Biochemist: The target is the C-terminal domain of an Activator of Hsp90 ATPase homologue 1/2-like protein from Pseudomonadota, and the binder is a 91-residue miniprotein.

Target: MSMTDDRTLRTSRTLAFSPNEIYSAFASADLLTAWWGPEGFTNTFEVFEFTAGGCWKFIMHSPDGIDYPNESFFEDLVPNSKIVIHHDCPPNFKLTIRLIPEGDGTYLTWEQVFENAETAQAVKARAGSANEQNIDRLIKVLNESVSA

Starting binder: DDDDDDDDAVEEVESSLRILRYLLIFPDDEGDFEVILRYLLKAARALIKLSSHHHHNHQIHKYIQQLSYYIRIFLKLRRNYDKRKEKKKKK

Modelled complex:
């Protein structure tokens, strides 16, 4: 985590799903493909190695027919507790998701740290909106896949 | 040539192109398109400066190609956005 907030975007949600249910939505290629990205995006996974240090290569397909290759890796994985994704293509950022038990549900935190403040400031509004849409899609796929 | 201005211009091109890759993903309103246009212009101005000072530059050619690609994406996204706005106005 950066010592300065000027590189970091944060959001959080209280979800009515257990930490295990949420973690499973990251661990399953079928589920992750369905919910990753802002609204309207689809994905094609080329490599998906869900283990600490594992490679994650995929293509994001926009609703306007534009393809965005993505190269990432799972920097750290703590089962049912923490997922750390390193976005290893420009603009570089680290995404840390923490799953904190809260009753029968989860307090999820979503922390995105960019490589510099100029990038973070420039993309802040769109990245913030994208992160909210991505969490909405996570909730949707969990509702469809598991009994609430 | 050994002026720090060229290093600043290279950094401005590279920074702008990195930011543009993210901003072009899904612009949603007029403000988003205005920000994208601002970064397209920043990259273009820096490239014009670099092009006037360098005569053997494969890297500048690569920057121009990448900027041209982003301009094409911007225009496609702008056209699609304008079509959606026009349909909503006719309702």
């Amino acid at each position: 985590m950066s010592m300065t907030d000027d590189r970091t975007l944060r959001t959080s949600r209280t979800l009515a799903f257990s930490p295990n249910e949420i973690y499973s939505a990251f661990a399953s290629a079928d589920l992750l493909t369905a919910w990753w990205g802002p609204e309207g995006f689809t994905n094609t996974f080329e490599v998906f190695e869900f283990t600490a240090g594992g490679c994650w290569k995929f293509i994001m397909h926009s609703p306007d027919g534009i393809d965005y290759p993505n190269e990432s890796f799972f920097e750290d994985l703590v089962p049912n507790s923490k997922i750390v994704i390193h976005h290893d293509c420009p603009p570089n950022f680290k995404l840390t998701i923490r799953l904190i038990p809260e009753g029968d549900g989860t307090y999820l935190t979503w922390e995105q740290v960019f490589e510099n403040a100029e990038t973070a400031q420039a993309v802040k509004a769109r990245a913030g909106s994208a992160n909210e849409q991505n969490i909405d899609r996570l909730i949707k796929v969990l509702n469809e896949s598991v009994s609430a | 040539d050994d002026d720090d201005d060229d290093d600043d211009a290279v950094e401005e091109v590279e920074s702008s192109l990195r930011i543009l890759r993210y901003l072009l993903i899904f612009p949603d309103d007029e403000g988003d398109f205005e920000v994208i246009l601002r970064y397209l212009l920043k990259a273009a101005r820096a490239l014009i400066k670099l092009s006037s000072h360098h005569h053997h530059n494969h890297q500048i050619h690569k920057y121009i190609q990448q900027l041209s690609y982003y301009i094409r994406i911007f225009l496609k996204l702008r056209r699609n956005y304008d079509k959606r706005k026009e349909k909503k106005k006719k309702k």

What does the site look like?

Structural biologist: It includes a target helix running through E118, A122, V123 and R126, strands bearing I66, Y68 and F114, and loops carrying F41, P90 and P91. The binder lays its first helix across this surface, with its other helices at the edges. All structures and binding changes here are computed, not measured.

Biochemist: Any predicted binding penalty from R84→N in the binder?

Structural biologist: Yes, a penalty. R84, in the third helix, only grazes target D64, and asparagine makes no lasting contact. Losing a positive charge near that aspartate may be the cost.

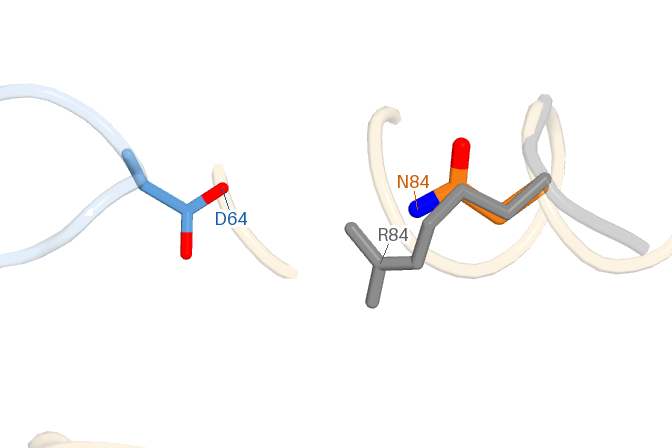
R84→N near target D64, with the old side chain gray, the new one orange and target residues blue. Each close-up shows one of several predicted models, with close polar atoms joined by dashes; only those that persist from model to model count as bonds in the text.

Biochemist: Does predicted binding rise after R18→G?

Structural biologist: Yes, it rises. In the first helix, R18 rests on target P90 and forms a salt bridge with target E115, whereas glycine just brushes the target's P90 and P91. However, binder Y22 gains contact with target F93 and a hydrogen bond to target Q112, and binder Y39 bonds to target E118. Removing the bulky arginine may let the helix settle better. This becomes the parent sequence.

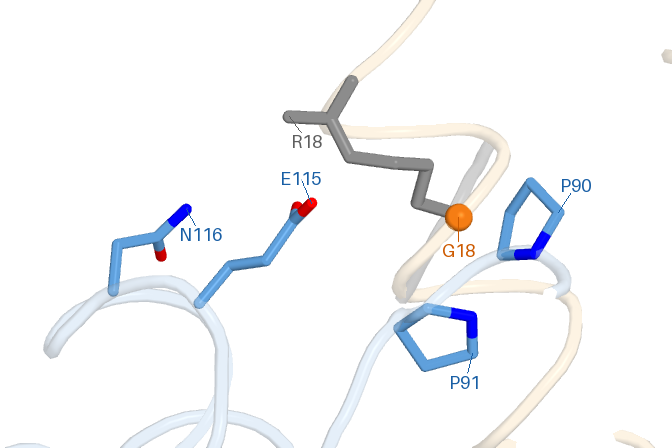
R18→G beside target P90, P91, E115 and N116.

Biochemist: Gain, loss or no change from Y22→F?

Structural biologist: A predicted loss. Y22, also in the first helix, sits among target P91, F93, F114, V123 and A127. Phenylalanine keeps most of that but loses F93 and, lacking a hydroxyl, the bond to target Q112. Binder Y39's bond to target E118 goes too. The hydroxyl seems useful in this parent.

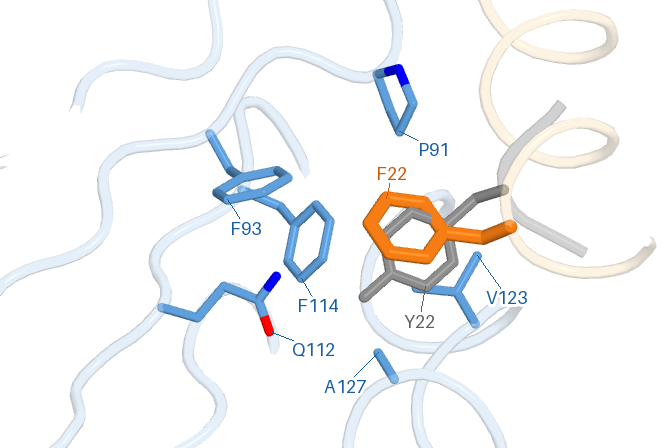
Y22→F among target P91, F93, Q112, F114, V123 and A127.

Biochemist: What would you expect Y22→P to do to binding strength, if anything?

Structural biologist: Probably weaken it greatly. The prediction finds no reliable placement for this mutant, so I can't describe new contacts. Proline removes the aromatic ring and tends to disrupt helices, and either could matter.

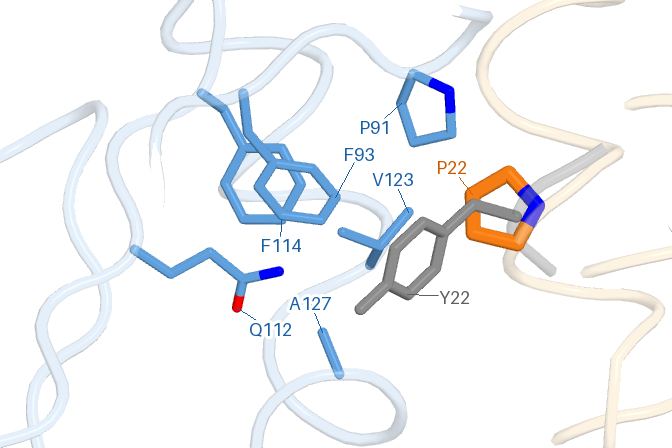
Y22→P with target P91, F93, F114 and V123.

Biochemist: Quick check on R21→D/Y69→E: gain, loss or wash?

Structural biologist: A large predicted loss. From the first helix, R21 donates hydrogen bonds to the backbone of target P69 and P90. Aspartate can't, and merely leans on P90. In the third helix, binder Y69 skims target I66 and D67, while glutamate makes no stable contact. I suspect the lost arginine bonds, but the mutations aren't separated.

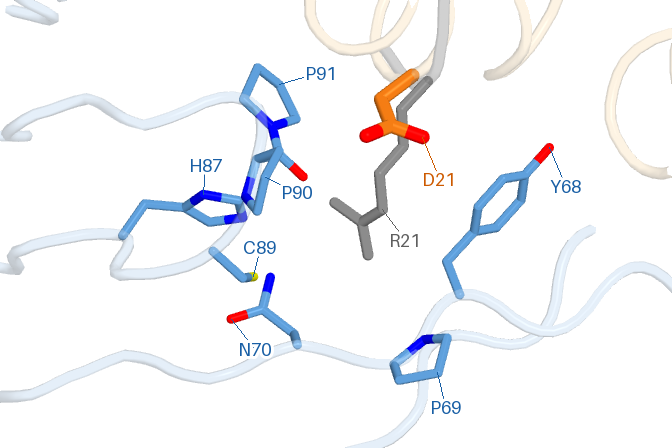
R21→D near target Y68, P69, P90 and P91.

Biochemist: How does the Y22→D mutant bind compared with the parent sequence?

Structural biologist: Far more weakly, by prediction, and with no trustworthy arrangement of the complex. Aspartate would put a small, charged group in the greasy pocket that the ring fills, which is probably costly.

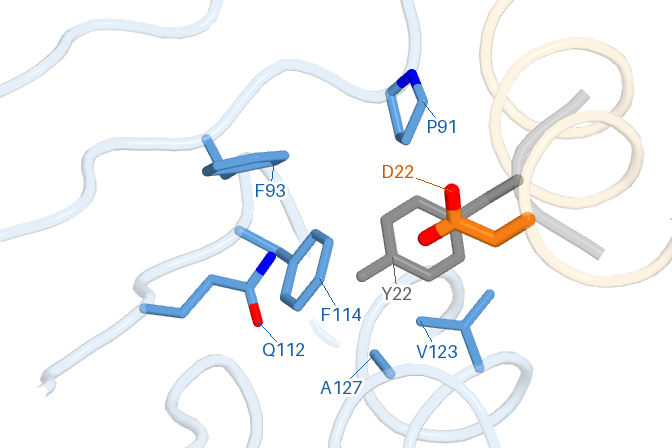
Y22→D with target P91, F93, F114 and V123.

Biochemist: Any binding penalty from S15→T?

Structural biologist: None; the prediction is a bonus. Serine, in the first helix, lightly touches target E118, and threonine extends that light contact to target N116 and T119. Its methyl may improve the fit, though such faint contacts explain little. Meanwhile, binder Y22 loses its contact with target F93 and its bond to target Q112. The parent sequence now carries S15→T/R18→G.

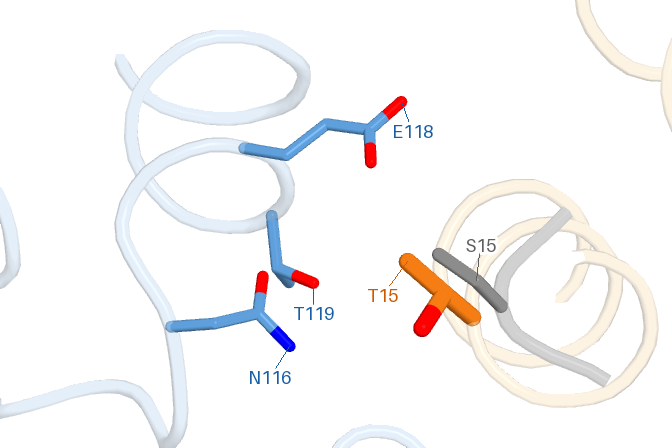
S15→T beside target N116, E118 and T119.

Biochemist: Does binding rise after R21→Y/Y22→W?

Structural biologist: No, it is predicted to fall sharply. Tyrosine at 21 lies against target Y68 and P91 but gives up arginine's backbone bonds. Tryptophan stays in the pocket, trading target F114 for F93. Binder L23, L24 and F26 lose contacts with target V123, Y68 and F41, respectively. The two rings together may push the helix out of position.

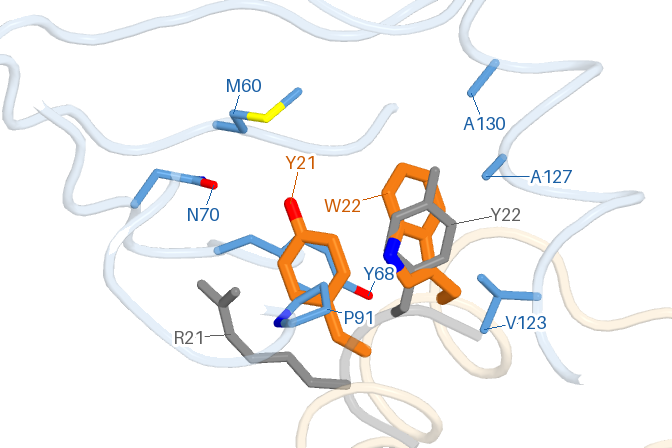
R21→Y/Y22→W among target M60, Y68, N70, P91, V123 and A127.

Biochemist: Gain, loss or no change from Y22→F/I25→K?

Structural biologist: A predicted gain, and both are carried forward. Phenylalanine keeps tyrosine's contacts with target P91, F114, V123 and A127. At the end of the first helix, lysine lies against target F41 and Y68 as isoleucine does, and its hydrocarbon stem and charged tip may suit those rings. Binder D32 also swaps a backbone bond to target R126 for a salt bridge. This parent already lacks the bond to target Q112, so the hydroxyl may now be expendable, but neither mutation can take sole credit.

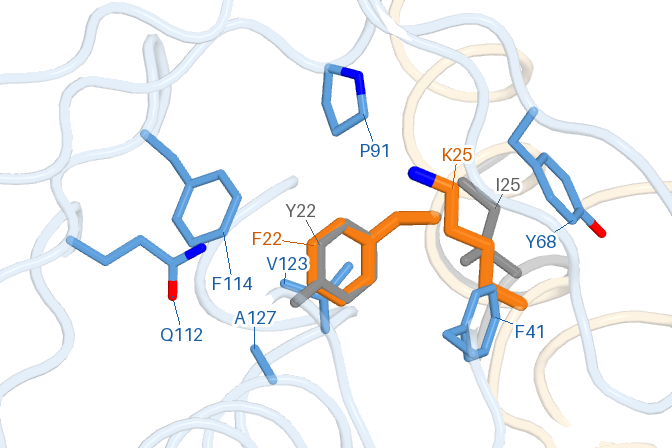
Y22→F/I25→K with target F41, Y68, P91, F114 and V123.

Biochemist: What would you expect from R21→W?

Structural biologist: Probably much weaker binding. Tryptophan touches target H87 and P91 but loses the bonds to the backbone of target P69 and P90. Binder L23 and Y39 also lose contacts with the target helix. With position 21 changed alone, this is the best evidence that the spot favors arginine's reach and hydrogen bonding over aromatic bulk.

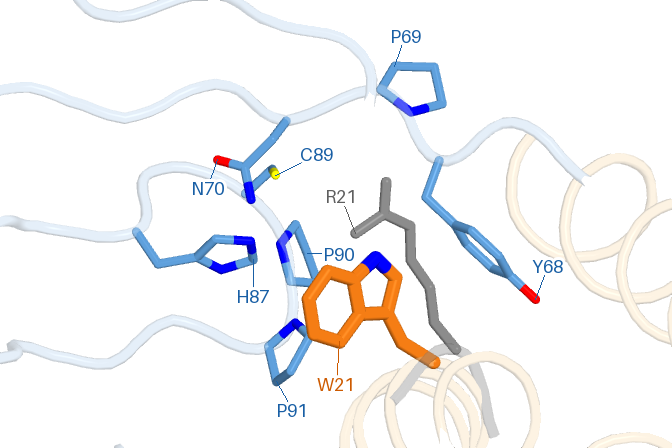
R21→W near target P69, H87, P90 and P91.

Biochemist: And R72→E: gain, loss or wash?

Structural biologist: A predicted wash. Neither side chain at this third-helix position holds a contact with the target, which probably explains why reversing the charge is tolerated. The parent sequence stays.

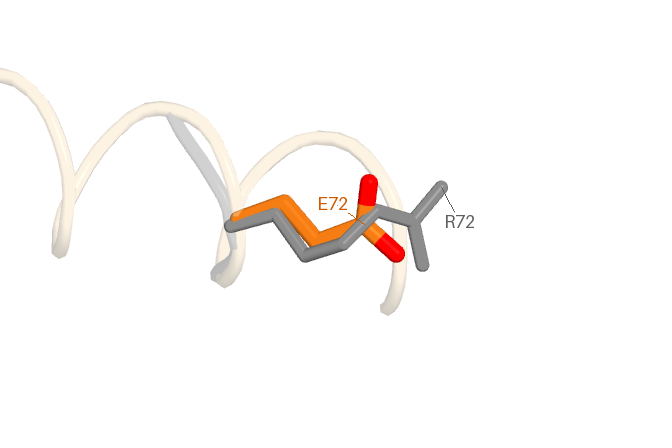
R72→E, with no target residue close enough to draw.

Biochemist: How does the L23→Y mutant compare with the parent sequence?

Structural biologist: It is predicted to bind more weakly. Leucine, in the first helix, nestles against target V123 and R126. Tyrosine keeps both and adds a hydrogen bond to the backbone of target A122, so the contacts don't explain the drop. The ring may simply fit less comfortably.

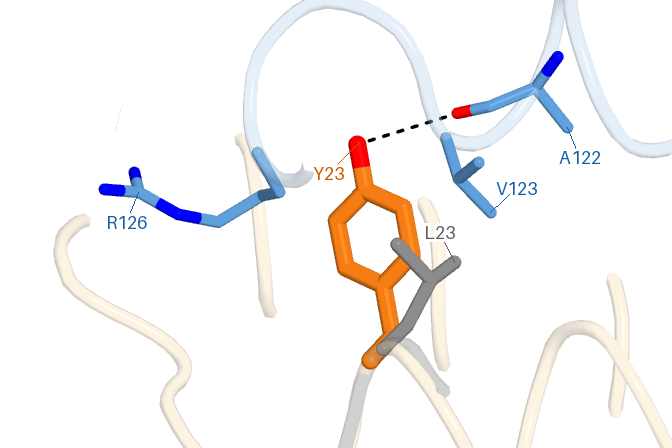
L23→Y against target A122, V123 and R126.

Biochemist: Any binding penalty from K90→N?

Structural biologist: None predicted, and no bonus either, so it isn't kept. This is the far end of the binder's third helix, where neither residue engages the target.

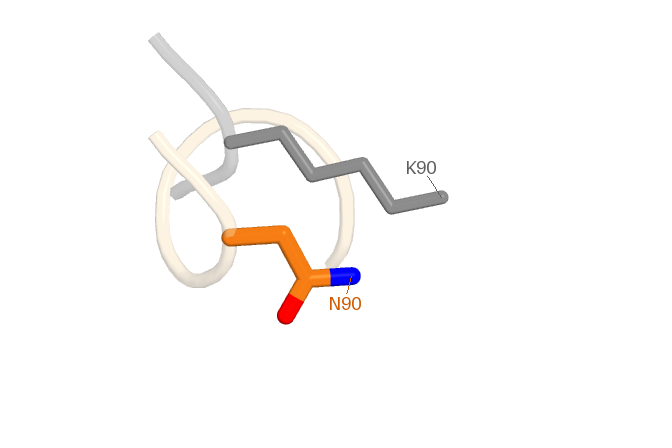
K90→N, with no target residue near enough to show.

Biochemist: Does binding rise after L24→M/F26→L?

Structural biologist: No, the prediction falls steeply. Methionine preserves L24's hydrogen bond to target Y68, which uses the binder's backbone. F26, in the loop after the first helix, spans target P38, F41, R126 and A130, while leucine reaches only target R126 and A127. The smaller side chain probably fails to bridge the target's loop and helix, though methionine may contribute to the loss.

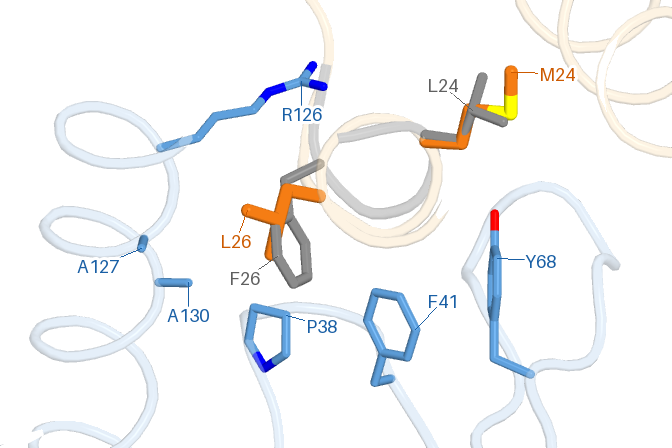
L24→M/F26→L among target P38, F41, Y68, R126, A127 and A130.

Biochemist: Gain, loss or no change from D28→E?

Structural biologist: Essentially no predicted change, so the parent stands. D28, in the same binder loop, has no persistent contact, while the longer glutamate forms a salt bridge with target R126. Binder D32 already pairs with that arginine, so another partner may add little.

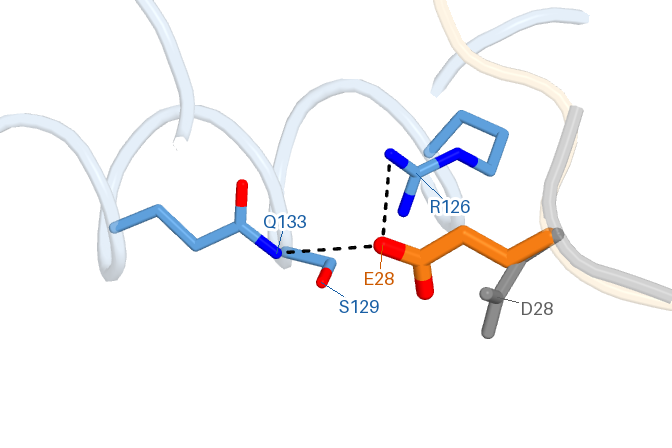
D28→E near target R126, S129 and Q133.

Biochemist: What would you expect E14→R/V35→F to do?

Structural biologist: Probably nothing much, and neither is retained. Both original residues lack stable target contacts. Arginine, in the first helix, pairs with target E115, and phenylalanine, in the second, meets target A122. Binder D32 loses some packing against target R126, so gains and losses may cancel.

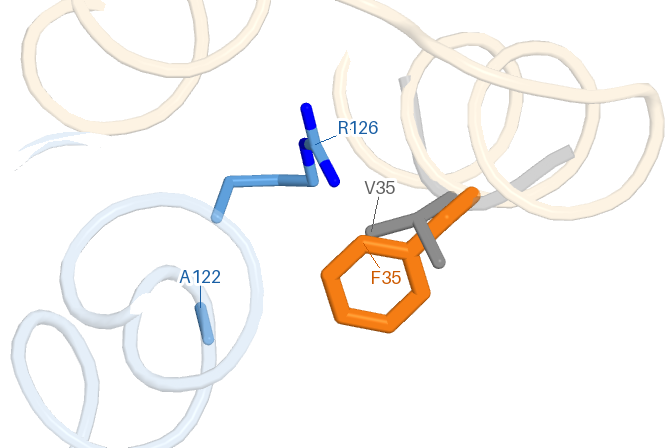
V35→F beside target A122 and R126.

Biochemist: Quick check on I19→N/K25→E: gain, loss or wash?

Structural biologist: A heavy predicted loss. I19, in the first helix, covers target E118, T119 and A122, whereas asparagine keeps only T119, with a hydrogen bond. Glutamate still lies against target F41 and Y68 and adds a backbone bond to Y68, but binder R21 loses its bond to target P90. Reduced nonpolar cover and a negative charge beside aromatic rings could each be responsible.

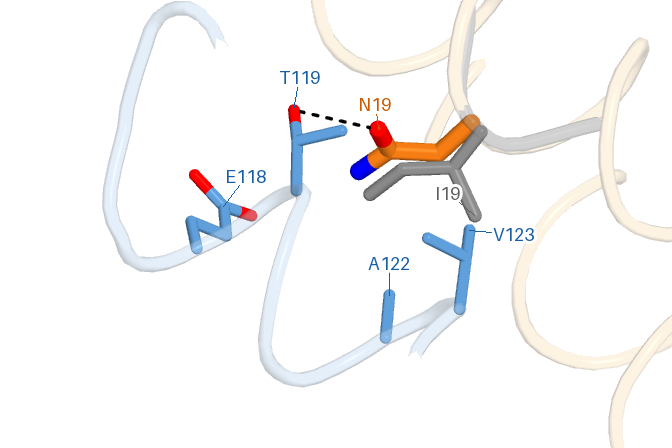
I19→N against target E118, T119, A122 and V123.

Biochemist: How does the D6→E mutant compare with the parent sequence?

Structural biologist: It is predicted to bind about as well, and isn't adopted. Near the start of the first helix, neither acid makes lasting contact with the target.

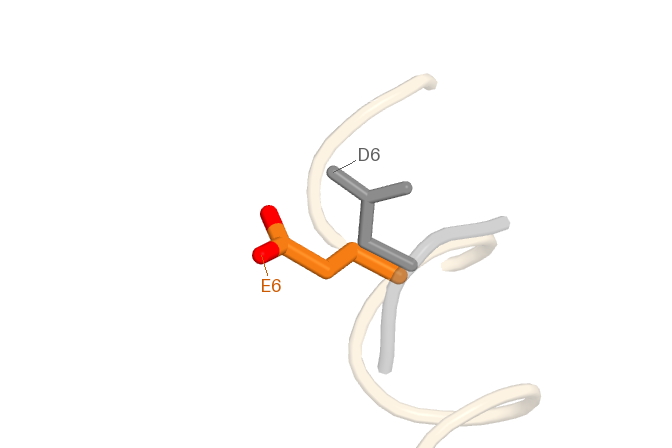
D6→E, with no target residue within drawing range.

Biochemist: Which design comes out best overall?

Structural biologist: The one carrying S15→T/R18→G/Y22→F/I25→K. Its predicted binding is far better than the starting binder's, and its interface is modelled with confidence.

Final binder: DDDDDDDDAVEEVETSLGILRFLLKFPDDEGDFEVILRYLLKAARALIKLSSHHHHNHQIHKYIQQLSYYIRIFLKLRRNYDKRKEKKKKK

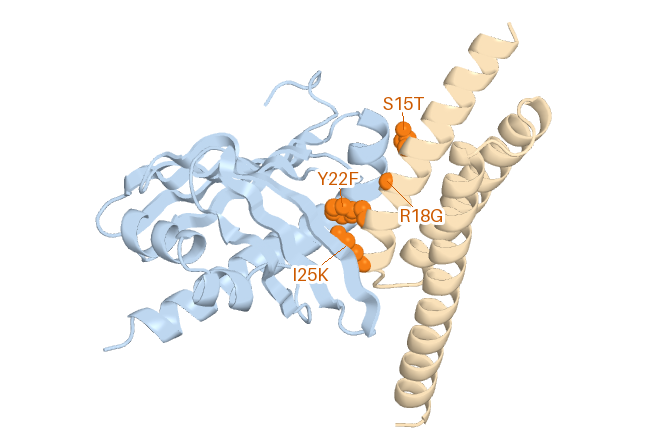
The final complex, with the target pale blue, the binder pale orange and side chains that differ from the start as orange spheres.

Biochemist: So what does this target want from a binder?

Structural biologist: The predictions favor an interface built on the first helix and the following loop. They favor arginine at binder position 21, bonding to the backbone of target P69 and P90, and an aromatic ring at 22, in the pocket by target P91, F114 and V123. Whether that ring is better as tyrosine or phenylalanine seems to depend on the surrounding sequence. Leucine at 23, threonine at 15 and glycine at 18 are each preferred to the one alternative seen.

Evidence from paired mutations also supports binder I19 against the target helix, K25 beside target F41 and Y68, and F26 between target loop and helix. At the edges of the final model, binder D32 and K42 pair with target R126 and E118, while the third helix meets target D64 and I66.

The predictions argue against proline or aspartate at binder position 22, tryptophan at 21, tyrosine at 23 and asparagine at 84. Extra peripheral salt bridges and changes away from the interface bring little predicted benefit.